Q: The site on this DUF2911 domain-containing protein from Bacteroidota is mostly loops, mixing charged side chains, exposed backbone and small hydrophobic patches. How can a 65-residue minibinder satisfy all three?

Target: MKKIFLSLLILSSISVSAQLRLPQPSSAASVSQTIGTTDLSIKYSRPNVKGREIFGKLLPFDKIWRTGANAATQITLSNDASIEGAKLPVGTYSIFSIPASGDWTLIFNKDITASEQSYSQEKDALRVTVKPQSIAKVESFIIDFSDITDSTANLNISWADKKISAKVAVETSKLIESSISKVSVDNANALRTAADYLQGKGKLDQALKLANASIGLTETFRNLWTKAQILSKLGNYAEAVSFAKKSQDLGQGDASFGFLKETIEKGISEWTSKIPVITPVKKRK

Starting binder: MTPDTSFLSPEDRKIYETMADYMADNPPKYDDESIRKVLNGESKNYSPEQLKGLRLILAVREAAA

Here is the predicted structure of the unmutated complex.
Amino acid sequence: MKKIFLSLLILSSISVSAQLRLPQPSSAASVSQTIGTTDLSIKYSRPNVKGREIFGKLLPFDKIWRTGANAATQITLSNDASIEGAKLPVGTYSIFSIPASGDWTLIFNKDITASEQSYSQEKDALRVTVKPQSIAKVESFIIDFSDITDSTANLNISWADKKISAKVAVETSKLIESSISKVSVDNANALRTAADYLQGKGKLDQALKLANASIGLTETFRNLWTKAQILSKLGNYAEAVSFAKKSQDLGQGDASFGFLKETIEKGISEWTSKIPVITPVKKRK
Amino acid sequence: MTPDTSFLSPEDRKIYETMADYMADNPPKYDDESIRKVLNGESKNYSPEQLKGLRLILAVREAAA
């Protein structure tokens, strides 16, 4: 009873508006391409030539063109890229172009809803010069990618008898290096946190194993301090002081170290006083 | 319903048709008010021929009203 009533209530909240869907003169399309570990996607609409003279007539030279039809052509980058050697940060942009009898301008603009009416150069993130190629007729405007490597691809825009291409490059090796480093840091933090929990429960041998594993992935002032605390609880005061000092040295370059500075200093002082004193041997000549 | 353009000169009809062809790829962002804003200088993104085309679009629409 209650489940049936809830189901009917959910259905009644659905809009009952009827919409007639008809073909659009410029059909919607999308294309996506992974370059290494970076995803690119483009949403656009595809006008057709339809027996018209396009560049220099339908689309005058030296004037902005939405590079497609209908809503702005949009490109989304999952990481920073360069286009023809110029930087384009991660994000979503509209694509515009300026056809010309010579070189064309390809534009990436921050206003993703702009049209020719509202386009403003002030919102350009990037403008690059590209050389058009004459090609066999392409009836339906198309955007695609070619010549794919782990770090580059050509972004191609073709319509009528013209094609422009722009080289897209991404820093795949640096992205992978950074990702590997992050995995090490994240796992080291997880192991350190587990070691802290176990030392708080008095499970010192197990805590020490986890602290050592954490340090083995990457040394941080936090996991070195955790090991020092565990060593002190095991009665290994000389080693505890050694690791506390190492933590202190490493922490000097870290903005977040300040909250531990006094605690580590107190630990070093306390544990130093607990190191057994060797009775001096009398010197003889 | 093809609009009546018989009152336009052959040259003006070509300019009208070029603008209408472009607008047909991009329905319907070109209401009269938006066109008038462009013609009043609120956008610098159009060529002189495109501006004339927009004036002719309005003229044909007014004749049909």

A: Buried polar groups need partners to make up for the water they lose. All structures and outcomes here are computed predictions, not assay measurements.

Q: The first mutant carries Lys14→Glu, Thr18→Ile, Lys29→Glu and Lys52→Glu. What do those binder residues touch, and what happens?

A: Thr18 grazes the target's Lys57 and Leu58; the lysines have no steady partners. The mutant is predicted to be very harmful, with no reliable pose to show new contacts. The cause is unclear, and the start remains the best design so far.

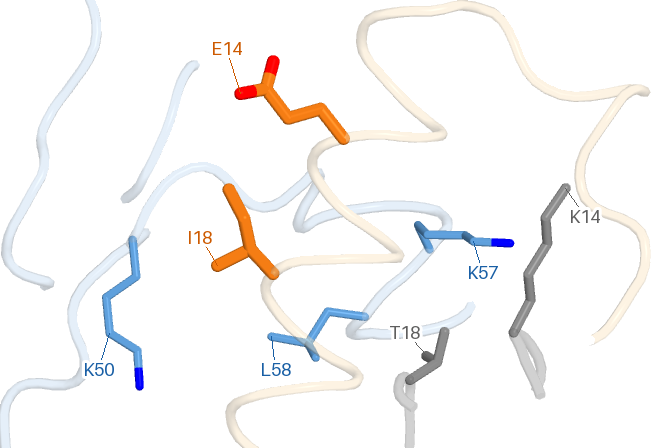
Thr18→Ile and Lys14→Glu overlaid on the earlier pose near target Lys57 and Leu58, with old side chains gray, new ones orange and target residues blue. Throughout, dashed lines are the polar contacts of just the one model drawn; some don't hold up in repeat predictions, and the text doesn't count them.

Q: What about Thr18→Val, Asp25→Phe, Lys29→His and Asn45→Glu?

A: Asp25, in helix 1, forms salt bridges with target Lys50 and Arg52. Loop residue Asn45 hydrogen-bonds to the backbone of target Glu116 and Tyr119. The set is predicted to diminish binding sharply, and no dependable complex emerges. Losing either polar anchor could explain it.

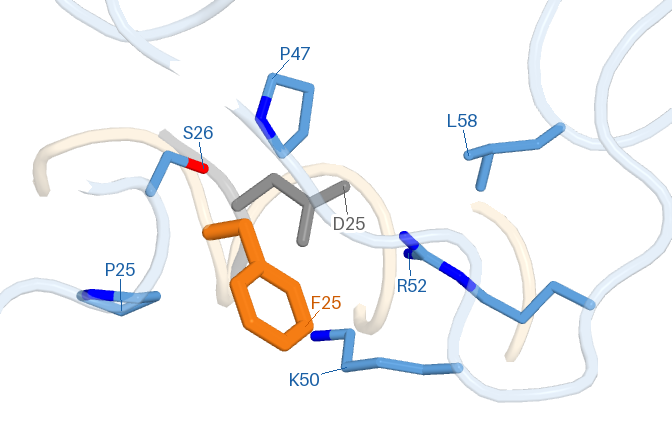
Asp25→Phe overlaid on the earlier pose near target Pro47, Lys50 and Arg52.

Q: And Tyr30→Ala, Ser34→Arg, Asn45→Met and Ser47→Gly?

A: Tyr30 and Ser34 brush target Gln117, while Asn45 and Ser47 rest on target Ile64 and Lys63, respectively. These replacements are predicted to be very harmful, leaving the pose uncertain. Methionine cannot reproduce asparagine's hydrogen bonds, which may contribute.

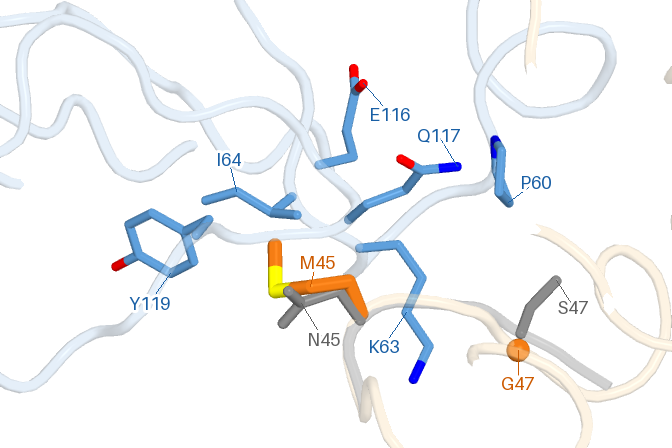
Asn45→Met and Ser47→Gly overlaid on the earlier pose near target Lys63, Ile64 and Glu116.

Q: How do Asp21→Trp, Ala24→Gly, Asp25→Tyr and Ser47→Trp fare?

A: Asp21's backbone hydrogen-bonds to target Arg52, beside Asp25's salt bridge, and Ala24 skims target Pro25. The mutant is predicted to diminish binding greatly, with no credible placement. Removing acids beside a basic patch is one plausible cause.

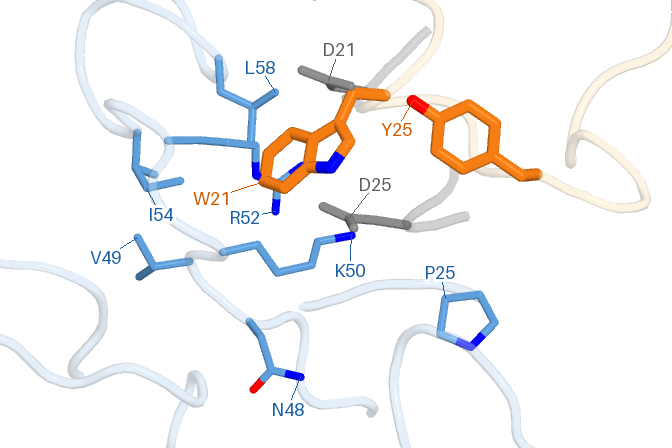
Asp25→Tyr and Asp21→Trp overlaid on the earlier pose near target Lys50 and Arg52.

Q: What comes of Asp21→Gln, Lys29→Leu, Tyr30→Thr and Asn45→Val?

A: Of these, Asp21 and Asn45 supply the hydrogen bonds, to target Arg52 and the backbone around Glu116. The combination is predicted to be strongly harmful, and its contacts cannot be trusted. Valine may leave that target backbone without a partner.

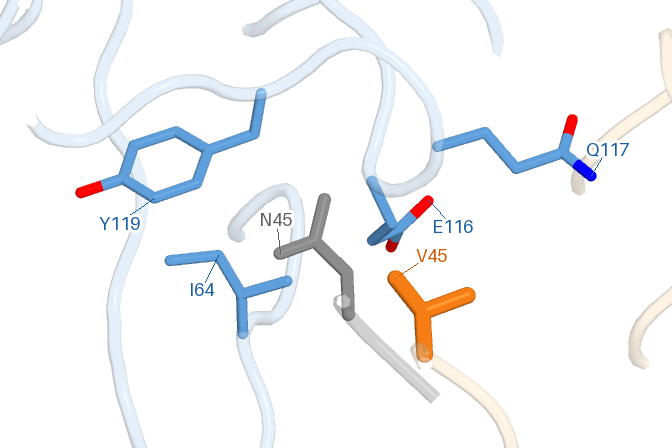
Asn45→Val beside target Ile64, Glu116, Gln117 and Tyr119.

Q: Next are Thr18→Gln, Asp21→Gln, Tyr46→Gln and Ser47→Asp.

A: Loop residue Tyr46 lies against target Glu116 and Gln117, hydrogen-bonding to the latter's backbone; Ser47 meets target Lys63. Together the replacements are predicted to diminish binding severely. No clear pose remains, perhaps partly because glutamine lacks the ring's broad packing surface.

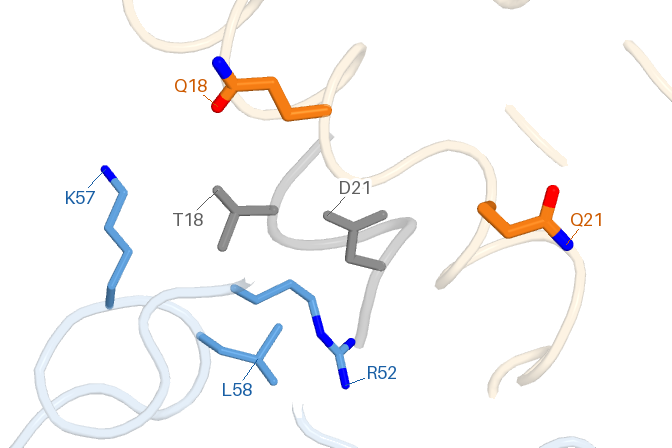
Thr18→Gln and Asp21→Gln overlaid on the earlier pose near target Arg52, Lys57 and Leu58.

Q: What of Ala24→Ile, Asp25→Arg, Ser47→Asn and Glu49→Asp?

A: Besides its salt bridges, Asp25 contacts target Ser26 and Pro47; Glu49 has no regular partner. This mutant is predicted to be very harmful and finds no convincing pose. Arginine would face the target's positive Lys50 and Arg52, so repulsion is a reasonable suspect.

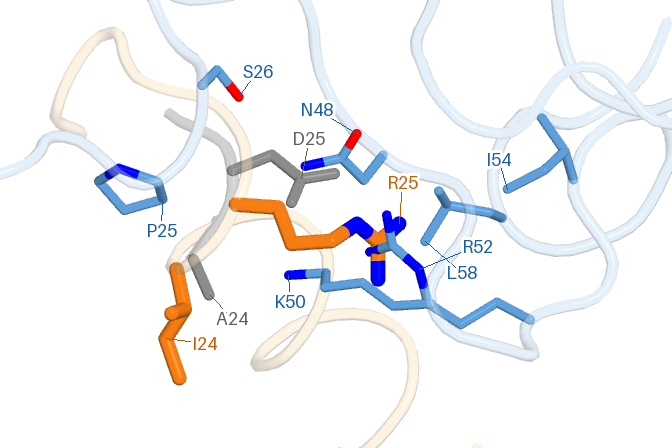
Asp25→Arg and Ala24→Ile overlaid on the earlier pose near target Pro25, Lys50 and Arg52.

Q: Suppose the replacements are Ala24→Pro, Asp25→Thr, Lys44→Glu and Tyr46→Phe?

A: Ala24 and Asp25 face the target's Pro25 region, Lys44 glances off target Lys63, and Tyr46 meets target Gln117. The set is predicted to diminish binding steeply, without a settled complex. Proline may distort helix 1, and threonine cannot form salt bridges.

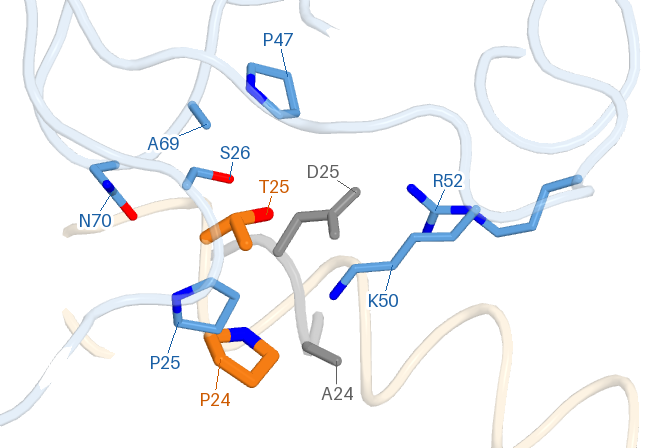
Asp25→Thr and Ala24→Pro near target Pro25, Ser26 and Arg52.

Q: And Thr18→Arg, Tyr22→Phe, Asn26→Arg and Asn45→Asp?

A: Tyr22 covers target Leu58 and Leu59 and hydrogen-bonds to Glu116. Asn26 touches target Ala69 and bonds to Asn70's backbone. The mutant is predicted to be highly harmful, with no trustworthy pose. Phenylalanine and aspartate both give up hydrogen-bond donors near target Glu116, which may matter.

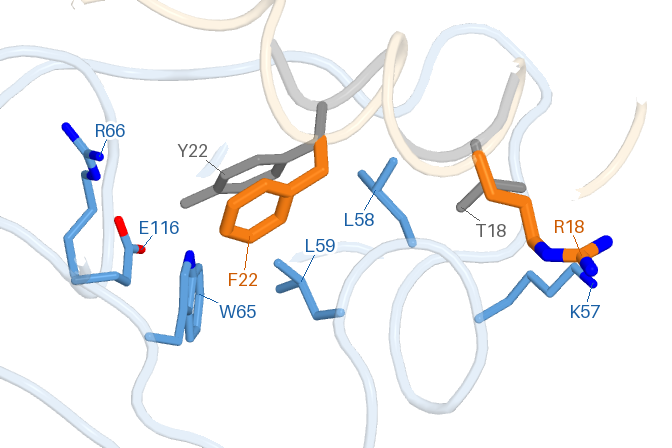
Tyr22→Phe and Thr18→Arg overlaid on the earlier pose near target Leu58, Leu59 and Glu116.

Q: How about Thr18→Asp, Tyr30→Glu, Val38→His and Tyr46→His?

A: Val38, in helix 2, joins both tyrosines around target Gln117. These replacements are predicted to diminish binding heavily, and the binder's position becomes uncertain. More polar side chains may spoil the packing around that glutamine.

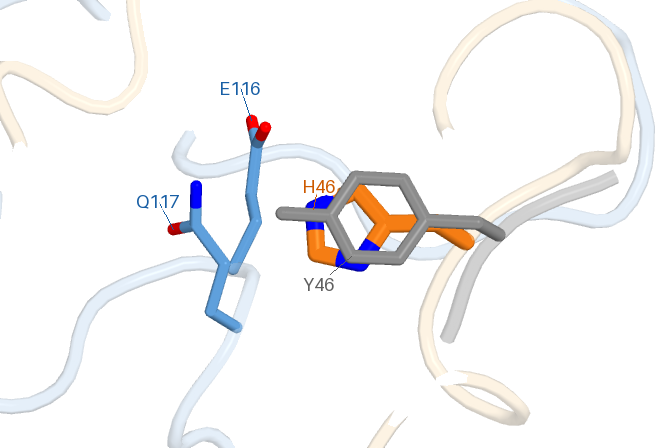
Tyr46→His beside target Glu116 and Gln117.

Q: What happens with Pro27→Ser, Tyr30→Ser, Lys44→Glu and Asn45→Glu?

A: Pro27 leans on target Pro25; the others lie near target Lys63, Ile64 and Glu116. The group is predicted to be very harmful, yielding no reliable contacts. Added acids near target Glu116 could be unfavorable, though losing Asn45's amide might suffice.

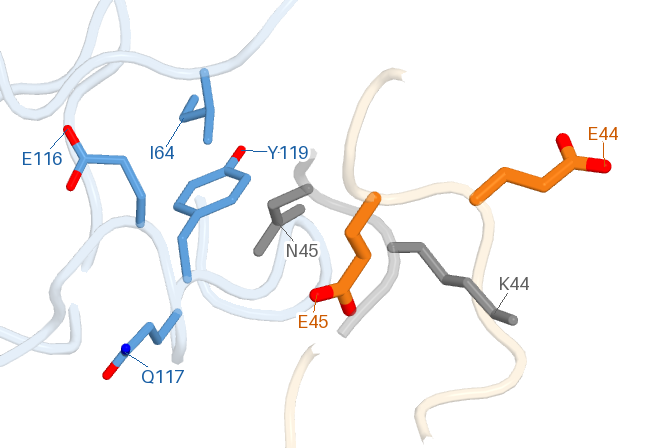
Asn45→Glu and Lys44→Glu overlaid on the earlier pose near target Ile64, Glu116 and Tyr119.

Q: Consider Asn26→His, Pro27→Gly, Lys29→Pro and Tyr46→Phe.

A: Asn26 meets target Ala69 and Asn70, Pro27 target Pro25, and Tyr46 target Glu116 and Gln117. The mutant is predicted to be harmless, leaving binding about unchanged, and is not carried forward. His26 hydrogen-bonds to target Trp65 and Gly68's backbone, Pro29 reaches target Gln117, and the backbones of binder residues 26 and 28 engage target Arg66. However, Phe46 keeps only the packing, Gly27 leaves target Pro25, and Asp25 leaves target Pro47. Gains and losses may cancel.

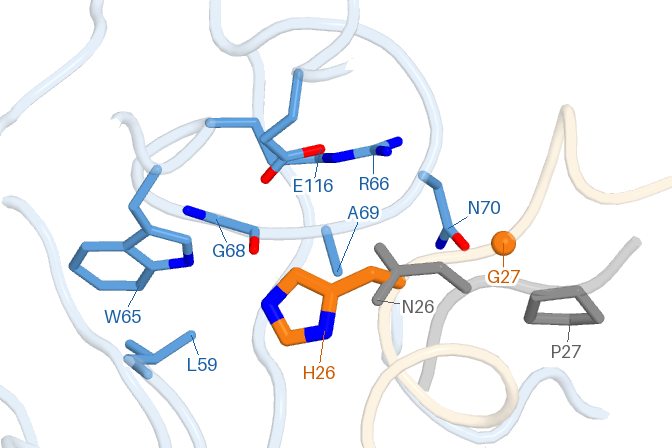
Asn26→His and Pro27→Gly near target Trp65, Arg66, Gly68 and Asn70.

Q: What about Asp21→Tyr, Ala24→Met, Tyr46→Gln and Ser47→Tyr?

A: The first pair touches target Arg52 and Pro25, the second target Glu116, Gln117 and Lys63. The set is predicted to diminish binding drastically, with no dependable pose. Larger side chains may crowd the interface while position 46 again loses its ring.

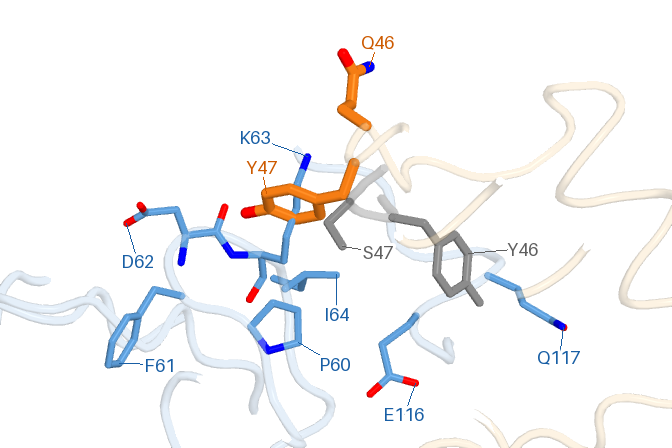
Ser47→Tyr and Tyr46→Gln overlaid on the earlier pose near target Lys63, Glu116 and Gln117.

Q: And Lys14→Glu, Met23→Ile, Lys29→Glu and Leu54→Met?

A: None of the old residues holds a steady contact. The mutant is predicted to boost binding and becomes the best design so far. Glu14 forms a salt bridge with target Lys57; Glu29 forms one with target Arg66, and its backbone hydrogen-bonds to target Gln117. Ile23 and Met54 make no lasting contact, so charge pairing is the likely benefit. Both glutamates also appear in the first mutant, which suggests that Thr18→Ile, Lys52→Glu or their combination is the trouble there.

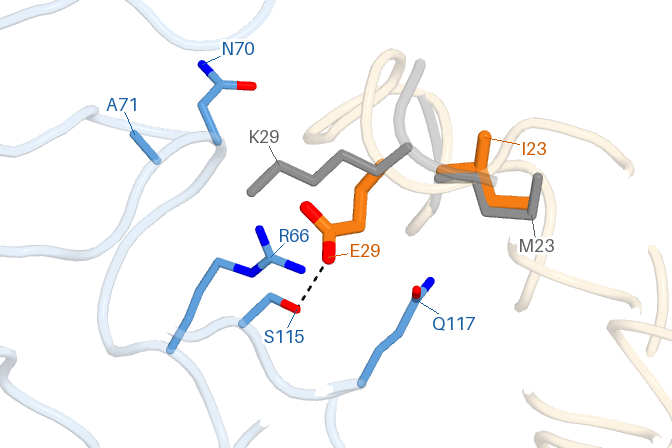
Lys29→Glu and Met23→Ile with target Arg66, Asn70 and Gln117.

Q: On that design, what do Pro28→Asp, Asp32→Asn, Tyr46→Phe and Ala59→Glu do?

A: Pro28 just reaches target Asn70, Tyr46 packs and hydrogen-bonds at target Gln117, and the others lack steady partners. The replacements are predicted to be helpful, so all four enter the best design so far. Phe46 retains the packing without the hydrogen bond, and the other new residues hold no contacts. Elsewhere, Tyr22 packs against target Glu116, Tyr30 hydrogen-bonds to it, and Glu29 meets target Asn70. The loop may settle more snugly, but no single replacement can be credited.

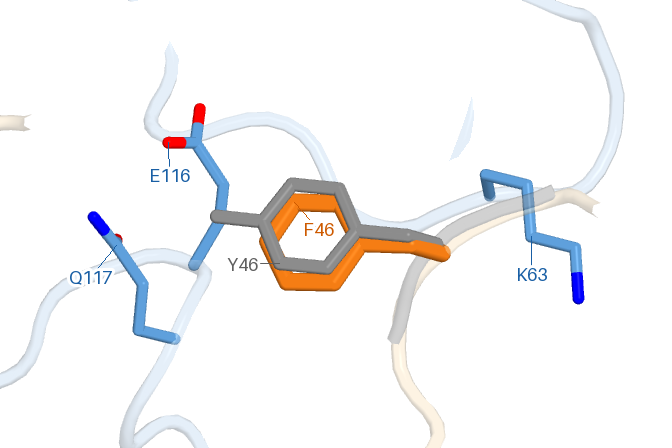
Tyr46→Phe near target Lys63, Glu116 and Gln117.

Q: What follows from Asp25→Asn, Glu29→Tyr, Tyr30→Gln and Ser43→Tyr?

A: Asp25 and Glu29 pair with target Arg52 and Arg66, while Tyr30 and Ser43 hydrogen-bond to target Glu116 and Gln117's backbone, respectively. Against the best design so far, this is predicted to be very harmful and is dropped. No firm pose survives, plausibly because both acids lose their charge.

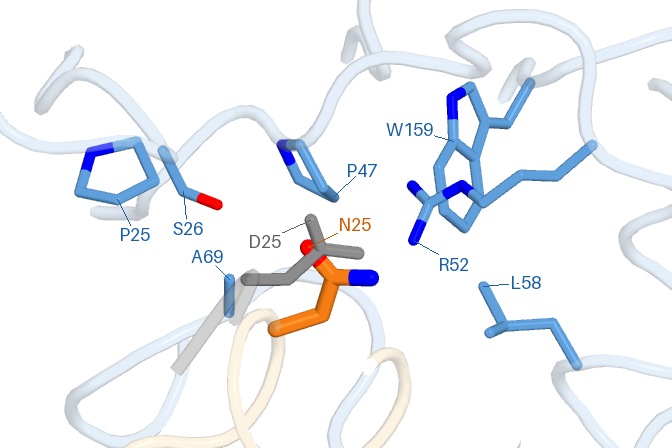
Asp25→Asn overlaid on the earlier pose near target Ser26, Pro47 and Arg52.

Q: Which design is best overall?

A: The one combining Lys14→Glu, Met23→Ile, Pro28→Asp, Lys29→Glu, Asp32→Asn, Tyr46→Phe, Leu54→Met and Ala59→Glu. It is predicted to bind far better than the start, with a confidently modelled interface.

Final binder: MTPDTSFLSPEDREIYETMADYIADNPDEYDNESIRKVLNGESKNFSPEQLKGMRLILEVREAAA

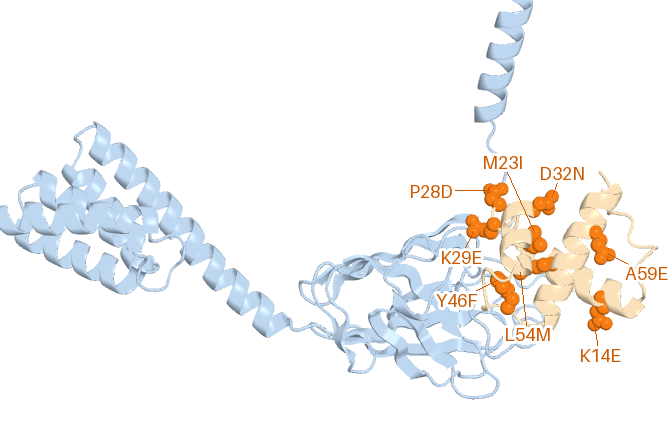
The final complex, with the target pale blue, the binder pale orange and side chains differing from the start as orange spheres.

Q: What does this target want from a binder?

A: The predictions favor acids at binder positions 14, 25 and 29, facing target Lys57, Arg52 and Arg66. They favor Tyr22 over target Leu58 and Leu59, and Asn45's amide against the backbone of target Glu116 and Tyr119. Around target Glu116 and Gln117, they favor Tyr30, Val38, Ser43 and an aromatic ring at 46, whose hydroxyl appears dispensable. Position 26 suits a hydrogen-bonding side chain, asparagine or possibly histidine.

They disfavor removing Asp25's charge or Asn45's amide, and every mutant altering Thr18, Asp21, Ala24, Tyr30 or Ser47 also fares poorly. Because replacements come in groups, these warnings remain inferences about individual positions.